# Mutations at the interface of a nanobody and a THAP4-like beta-barrel

The target was a THAP4-like heme-binding beta-barrel domain-containing protein from Neptunitalea, possibly represented here by a single domain. The site lay mainly on beta strands and adjoining loops.

Target sequence: MSVTDVLLNDPEISFLTGTWEWRETKFVDSAAPLLVHYKRLANSKHTYHIHIAANGVILYLKDNEIFNEQEIIEIRKIQNIEANSLLLHVLEDNEPRIIEMQRLYLDDVMNVPYEFPYTKKDNGTYNWFYKVK

Starting nanobody (VHH) sequence: QVQLQESGGGLVQPGGSLRLSCAASGSISEILAGGWYRQTPGNQRELVATIVDDDFKIYADSLKGRFTISRENAENTVYLQMNSLKPEDTAIYYCKYLIRGADRRFGRYWGQGTQVTVSS

A model of the two together, with the target as the first chain:
């Protein structure tokens, strides 16, 4: 099935389409996991959005302006106890990348670990996005 | 090569309406997003509206619902309907597109600008 077909018709994938607003990032120190801190939209100078279109394009927005683009080549499902986890195989400027996106059980909340807006790899970095109507 | 052509600017009285158009031509595989910006002398360009697809439109808060962005799928054209125009809407209006070219590379393109003047 094409990327467009699954984004429109597969209920485990179709939740991705739409506009997602960044609201908070959780940082967890891997050496001391009780050390947790947050960055939140309420205390941020900037807004960040991800828009996922049914044609398989991902757009990244800062302050309502598009600054980065990716083309989805393939979406793989992975099983996760806590969330629907998807691996998105993308091209960014013709370079392959893998983006993880997780739907959380209780809300229309998407976790995008390590990718946007905060990318720190030596701590747990969990970027939480909420779908905007 | 991609070229943008704005049209529909001009002089209008307060309370009036204008419809701006921005047509894209050239080596285009797909238009991914379109938008309108405006600029007054001595100021930076400011976002007026952005459209990505039918489900995603963003407007500057200062417009108070007076402007509507739309796109024509078959014509590579983005429109800005401007209603209830005020003297403070006087500016040069620029369109901006994000386009996937025929070479499959993304490009950001600006129009040359069209003057909108709101005056009695």
């Amino acid at each position: 099935m094409s990327v467009t077909d699954v984004l429109l018709n597969d209920p485990e994938i179709s939740f991705l389409t739409g506009t997602w607003e960044w609201r908070e990032t959780k940082f967890v120190d891997s050496a001391a996991p009780l050390l947790v801190h947050y960055k939140r939209l309420a205390n941020s100078k900037h807004t960040y959005h991800i828009h996922i279109a049914a044609n398989g394009v991902i757009l990244y927005l800062k302050d309502n302006e598009i600054f980065n683009e990716q083309e989805i080549i393939e979406i793989r499902k992975i099983q996760n106890i806590e969330a629907n986890s998807l691996l998105l195989h993308v091209l960014e400027d013709n370079e392959p990348r893998i983006i993880e996106m997780q739907r959380l059980y209780l809300d229309d909340v998407m976790n995008v670990p390590y990718e946007f807006p905060y990318t720190k790899k030596d701590n747990g970095t969990y970027n939480w996005f909420y779908k905007v109507k | 090569q991609v070229q943008l052509q704005e049209s529909g600017g001009g002089l209008v009285q307060p309370g009036g309406s204008l419809r701006l158009s921005c047509a894209a031509s050239g080596s285009i595989s797909e238009i991914l997003a379109g938008g309108w910006y405006r600029q007054t002398p001595g100021n930076q360009r400011e976002l007026v509206a952005t459209i990505v697809d039918d489900d995603f439109k963003i407007y500057a808060d200062s417009l108070k619902g007076r402007f509507t962005i739309s796109r024509e799928n078959a014509e590579n054209t983005v429109y800005l309907q401007m209603n209830s125009l005020k003297p403070e809407d006087t500016a040069i209006y620029y369109c901006k597109y994000l386009i996937r070219g025929a070479d499959r590379r993304f490009g950001r393109y600006w129009g040359q600008g069209t003057q909108v003047t709101v005056s009695s």

All structures and outcomes were computational predictions, not measurements. Numbering is sequential along each chain and follows no antibody scheme.

At the start, binder F56 in CDR2 lay against target T19 and H51, and binder I58 against target L61. The CDR3 residues L98, F106 and R108 gathered around target E69, with R108 forming a salt bridge.

## F56->Y + R104->G

F56->Y in CDR2 with R104->G in CDR3 came out ahead of the starting design in the prediction and became the current lead. The tyrosine kept contact with target H51 but lost T19. Binder R104 had no stable partner, and the glycine only grazed target L91. These contacts did not explain the gain.

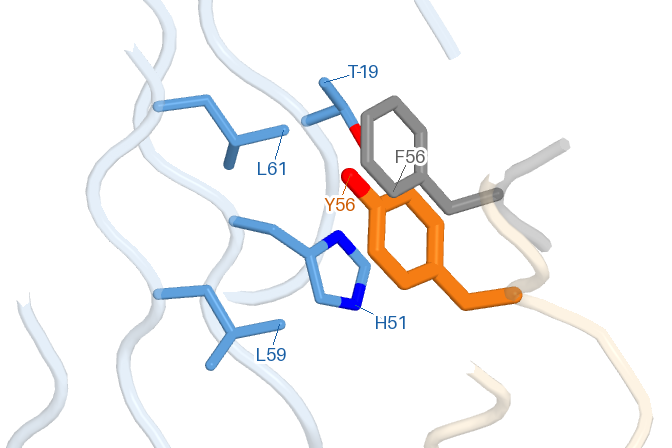
F56->Y is shown with the old side chain in gray, the new one in orange, and target T19, H51, L59 and L61 in blue. Here and below, any dashes link polar atoms that lie close in one sampled model; the description keeps to bonds found in a majority of the models.

## L32->D + R100->Q

L32->D in CDR1 with R100->Q in CDR3 scored far below the current lead and was dropped. Binder L32 had contacted target N55, V57 and E71, with a backbone hydrogen bond to N55, while binder R100 had formed a salt bridge with E71. The mutant could not be placed reliably. Removing a positive charge and adding a negative one near that glutamate probably made the surfaces less compatible.

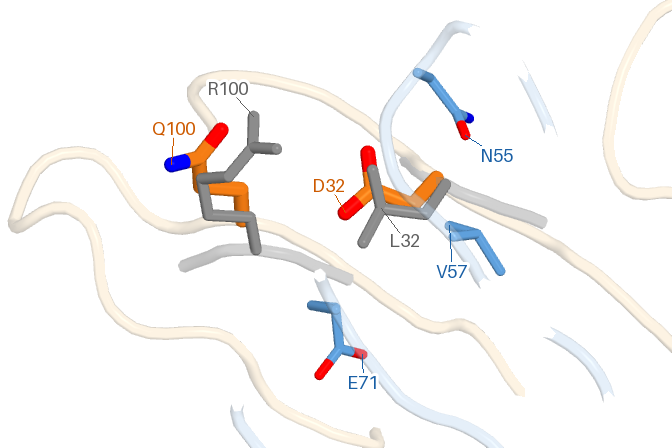
L32->D + R100->Q is shown beside target N55, V57 and E71.

## V52->L + I58->L

The CDR2 mutant V52->L + I58->L was expected to be a stronger binder and became the current lead. Binder position 52 moved from target V57 to H51, and position 58 from target L61 and I66 to N64.

The whole nanobody shifted. Its E30 gained a hydrogen bond to target N55, and framework L47 reached target N64 and E65. Binder L32 lost its backbone bond to N55 and its contact with target E71, and binder T50 left target I66. The reshaped hydrophobic side chains may have favored a better overall seating, though neither was tested alone.

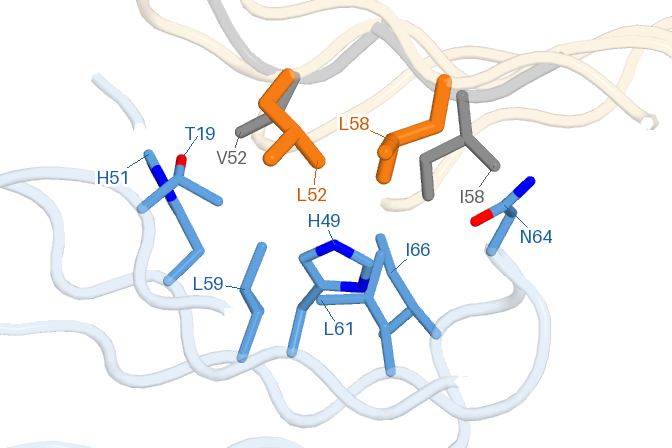
V52->L + I58->L is shown near target H51, L61, N64 and I66, with the old binder superimposed on the new placement.

## Y56->A + L58->G

With Y56->A + L58->G in CDR2, the design fell behind in the prediction and was not kept. In the repositioned lead, binder Y56 rested on target T19, V132 and K133, and binder L58 on target N64. Alanine only brushed T19 and K133, and glycine scarcely reached N64. Target I66 exchanged its contact with binder L98 for one with T50. The smaller residues probably buried too little surface.

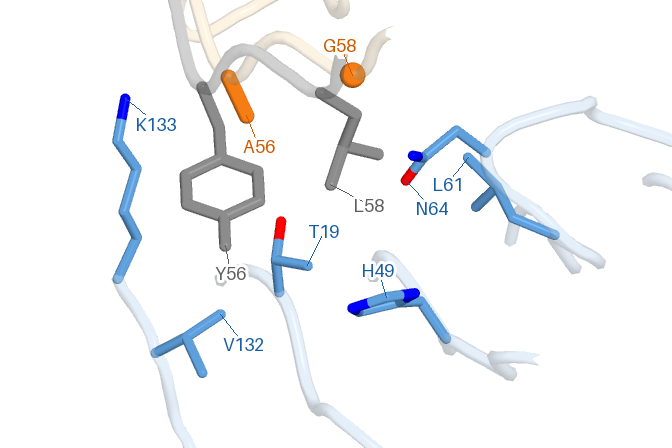
Y56->A + L58->G is shown with target T19, N64, V132 and K133.

## T50->V + L58->S

T50->V + L58->S, also in CDR2, scored far below the current lead, which was retained. Binder T50 had hydrogen-bonded to the backbone of target N64. Valine, similar in size but without a hydroxyl, made only faint contact with target N64 and I66. Binder S58 still met N64, but the backbone bond from binder Y59 to that residue disappeared. Lost hydrogen bonding to this target loop was a plausible cause.

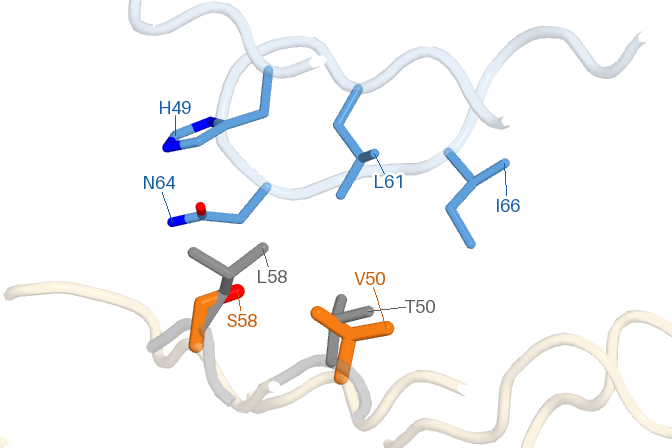
T50->V + L58->S is shown with target H49, L61, N64 and I66.

## L52->Q + Y56->P

The CDR2 pair L52->Q + Y56->P was expected to give a much weaker binder and was discarded. Binder L52 had lain against target H51, and binder Y56 against target T19, V132 and K133. No dependable arrangement emerged for the mutant. Glutamine added polarity at a packing position, while proline removed an aromatic ring and may have distorted the loop.

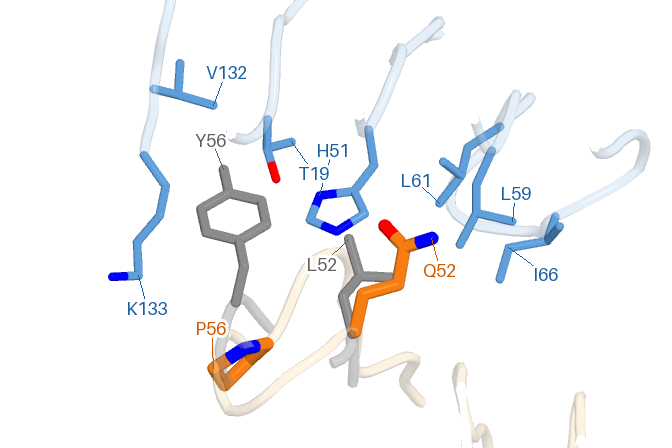
L52->Q + Y56->P is overlaid on the earlier complex near target T19, H51, V132 and K133.

## A33->F + D54->Y

A33->F in CDR1 with D54->Y in CDR2 came out far behind in the prediction, leaving the lead unchanged. Binder A33 had only skimmed target I66, whereas F33 met target E69. Binder D54 had contacted target K133, but the tyrosine found no lasting partner.

The nanobody moved, and its L52 reached target L59. Binder T50 and Y59 lost their hydrogen bonds to target N64, and binder Y56 left target V132. This disruption of CDR2 probably outweighed the new contacts.

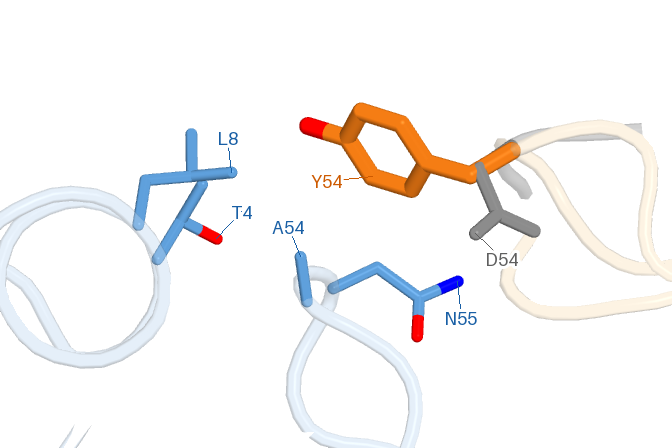
D54->Y is shown with target T4, L8, A54 and N55, with the old binder superimposed on the new placement.

## A33->F + F106->L

A33->F in CDR1 with F106->L in CDR3 scored above the current lead and replaced it. Where alanine had hardly reached target I66, binder F33 now lay against target L61, E65 and I66. Binder position 106 kept target V57 and exchanged E69 for E71. Elsewhere, binder L52 gained target L61, binder L98 gained target E69, and binder D54 formed a backbone hydrogen bond to target K133.

The ring plausibly filled a partly hydrophobic space. Since A33->F also appeared in the preceding mutant, that loss probably reflected D54->Y or the pairing, and this gain could not be assigned to F33 alone.

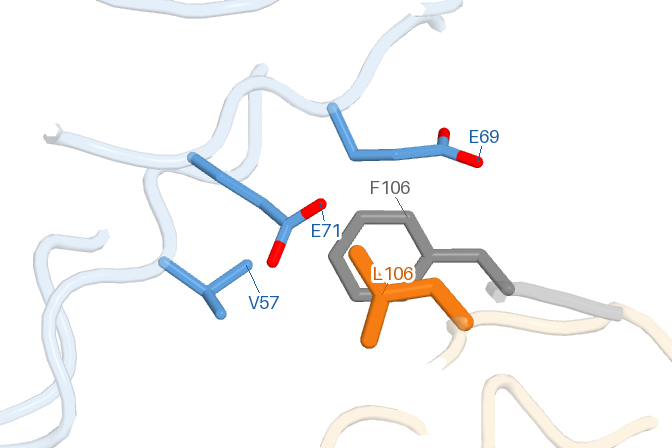
F106->L is shown with target V57, E69 and E71.

## F33->Y + L98->P

A much weaker binder was predicted for F33->Y in CDR1 with L98->P in CDR3, and neither was kept. Binder position 33 moved from target L61, E65 and I66 to V57 and L59. Proline retained target E69 but lost I66. Although binder T50, D53 and R108 gained contacts, E30, L32 and L52 lost some. The added hydroxyl may have displaced the ring, or proline may have strained CDR3.

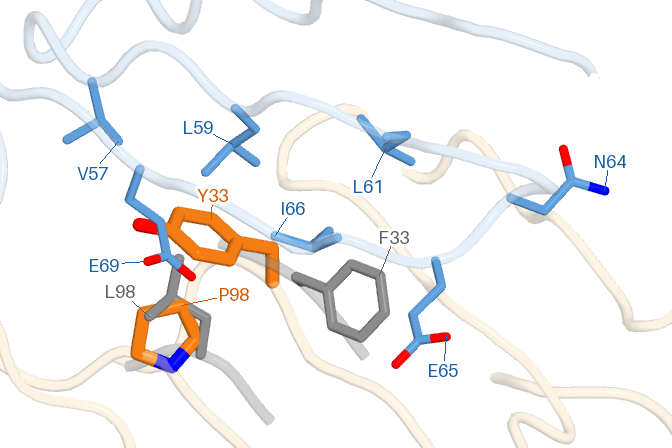
F33->Y + L98->P is shown with target V57, L59, L61, E65, I66 and E69.

## L32->Y + R108->S

L32->Y in CDR1 with R108->S in CDR3 scored far below the current lead and was set aside. Tyrosine extended the leucine's contact with target V57 to A53 and N55. Serine, however, lost the arginine's contact with target I66 and its salt bridge to E69, which it only grazed. Binder F33 also left target L61 and E65, and binder T50 lost its bond to target N64. The extra CDR1 contacts apparently could not compensate.

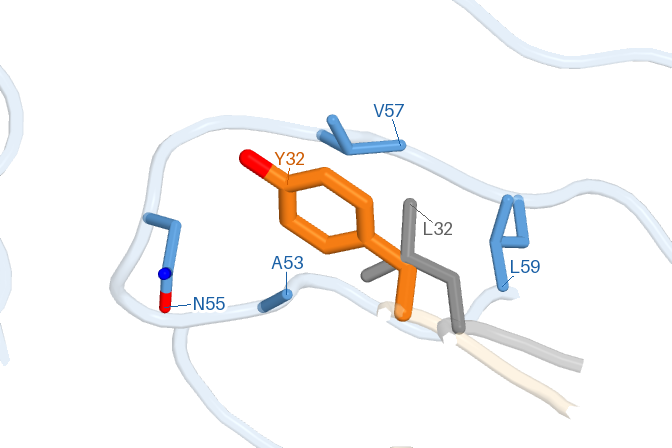
L32->Y is shown with target A53, N55, V57 and L59.

## L52->G + L98->P

L52->G in CDR2 with L98->P in CDR3 fell far behind in the prediction and was dropped. Binder L52 had covered target H51 and L61, and binder L98 target I66 and E69. The mutant's position on the target was uncertain. Removing both leucines probably cost hydrophobic packing, and either replacement could have altered the backbone.

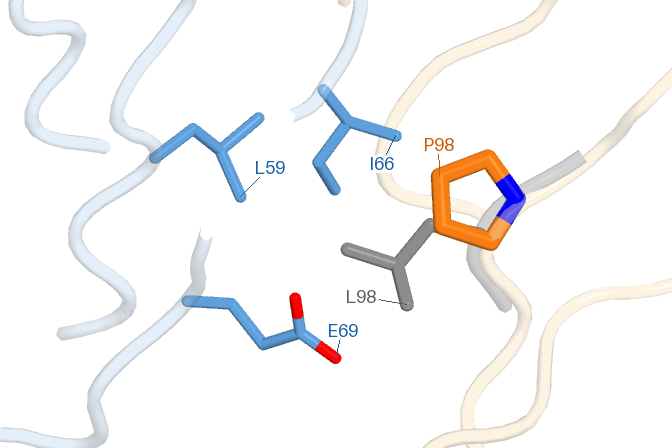
L98->P is overlaid on the earlier complex beside target L59, I66 and E69.

## Y59->P + L98->F

Y59->P in CDR2 with L98->F in CDR3 scored about level with the current lead, which stayed in place. Proline, lacking an amide hydrogen, lost the backbone bond to target N64 and touched it only lightly. Binder F98 kept target I66 and E69 and added L59, while binder R108 left I66. Either both mutations were tolerated or their effects cancelled.

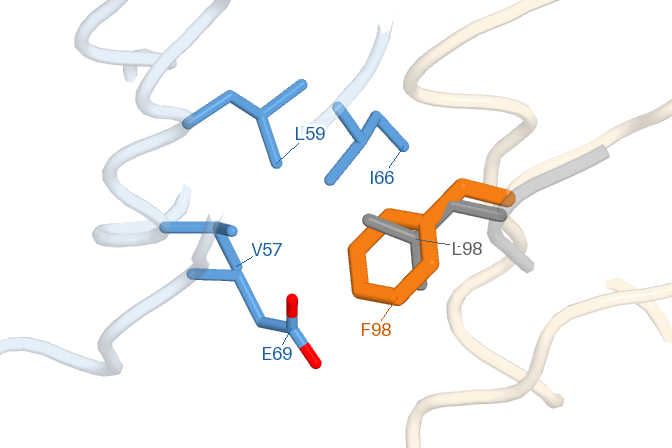
L98->F is shown with target V57, L59, I66 and E69.

## L32->V + F33->L

The CDR1 mutant L32->V + F33->L was expected to bind much more weakly and was not retained. Binder L32 had contacted target V57, and binder F33 target L61, E65 and I66. The mutant yielded no trustworthy complex. Both replacements were hydrophobic but smaller, suggesting that reach and shape mattered here.

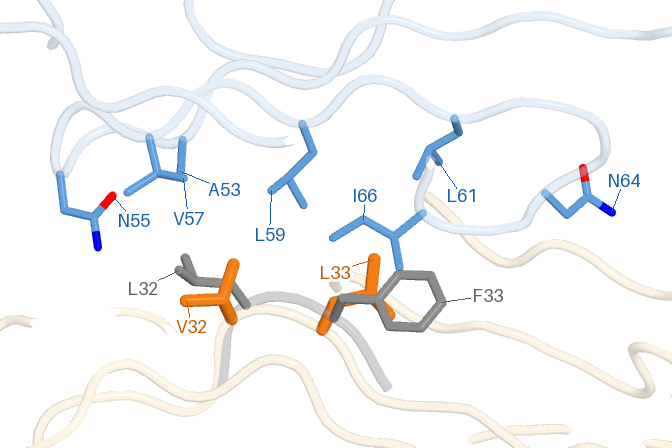
L32->V + F33->L is overlaid on the earlier complex near target V57, L59, L61 and I66.

## Y56->F + R108->H

Y56->F in CDR2 with R108->H in CDR3 came out roughly even in the prediction, so the lead was unchanged. Phenylalanine preserved the contacts with target T19, V132 and K133, suggesting that the hydroxyl was dispensable. Histidine kept target I66 and replaced the salt bridge to E69 with a hydrogen bond, which may have sufficed. Binder L98 lost its contact with E69.

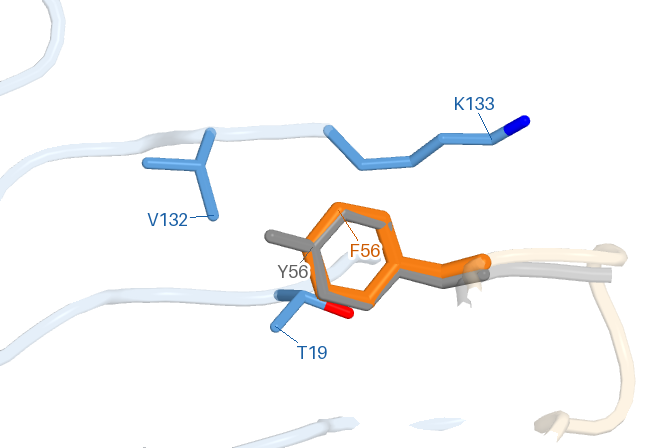
Y56->F is shown with target T19, V132 and K133.

## L98->R + L106->F

The CDR3 mutant L98->R + L106->F scored far below the current lead and was discarded. Arginine formed a salt bridge with target E69 but gave up I66. Binder position 106 kept target E71 and exchanged V57 for L91.

The nanobody shifted, moving its F33 from target L61 and E65 to V57. Binder L32 regained target E71 and its backbone bond to N55, while binder E30 lost its own bond there. The added charge pair apparently did not repay the disturbed hydrophobic packing.

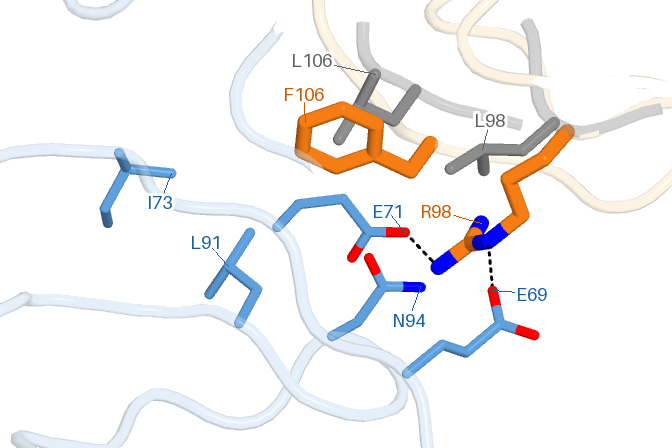
L98->R + L106->F is shown near target E69, E71 and L91, with the old binder superimposed on the new placement.

## The resulting design and the target's preferences

The best design was the lead established by A33->F + F106->L, which also carried V52->L, F56->Y, I58->L and R104->G. It came out far ahead of the start, with a confidently predicted interface.

Final sequence: QVQLQESGGGLVQPGGSLRLSCAASGSISEILFGGWYRQTPGNQRELVATILDDDYKLYADSLKGRFTISRENAENTVYLQMNSLKPEDTAIYYCKYLIRGADGRLGRYWGQGTQVTVSS

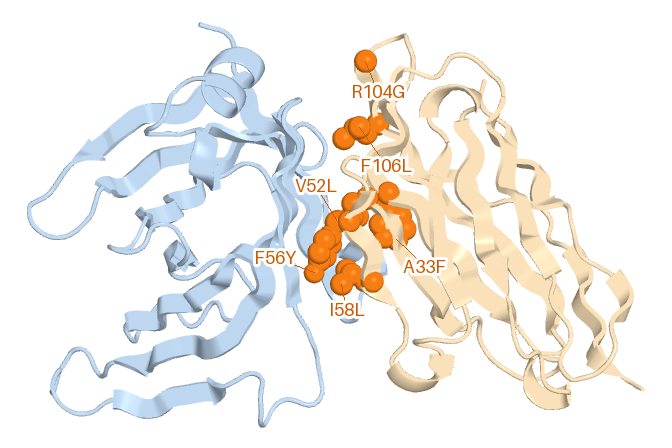
The whole final complex is shown with the target in pale blue, the binder in pale orange, and side chains that differ from the start as orange spheres.

The predictions favored hydrophobic coverage of target H51, V57, L61 and I66, supplied by phenylalanine at binder position 33 and leucines at 32, 52, 98 and 106. Phenylalanine also appeared acceptable at 98. They favored an aromatic ring at binder position 56, against target T19, V132 and K133, and leucine at 58, against target H49 and N64.

Polar contacts completed the favored interface. Binder T50 and the Y59 backbone hydrogen-bonded to target N64, while binder E30, Y37 and D53 bonded to target N55, E65 and H51, respectively. Binder K96, R100 and R108 paired with target E65, E71 and E69 in that order, with histidine apparently tolerated at 108.

The predictions disfavored binders that shrank residue 32, 33, 52, 56 or 58 from its final size, placed proline at 56 or 98, or put a charge at 32 or 98. Mutants with tyrosine at 32, 33 or 54 also fell behind, as did those with valine at 50, glutamine at 52 or 100, or serine at 108. Because mutations came in pairs, these preferences at single positions remained inferences.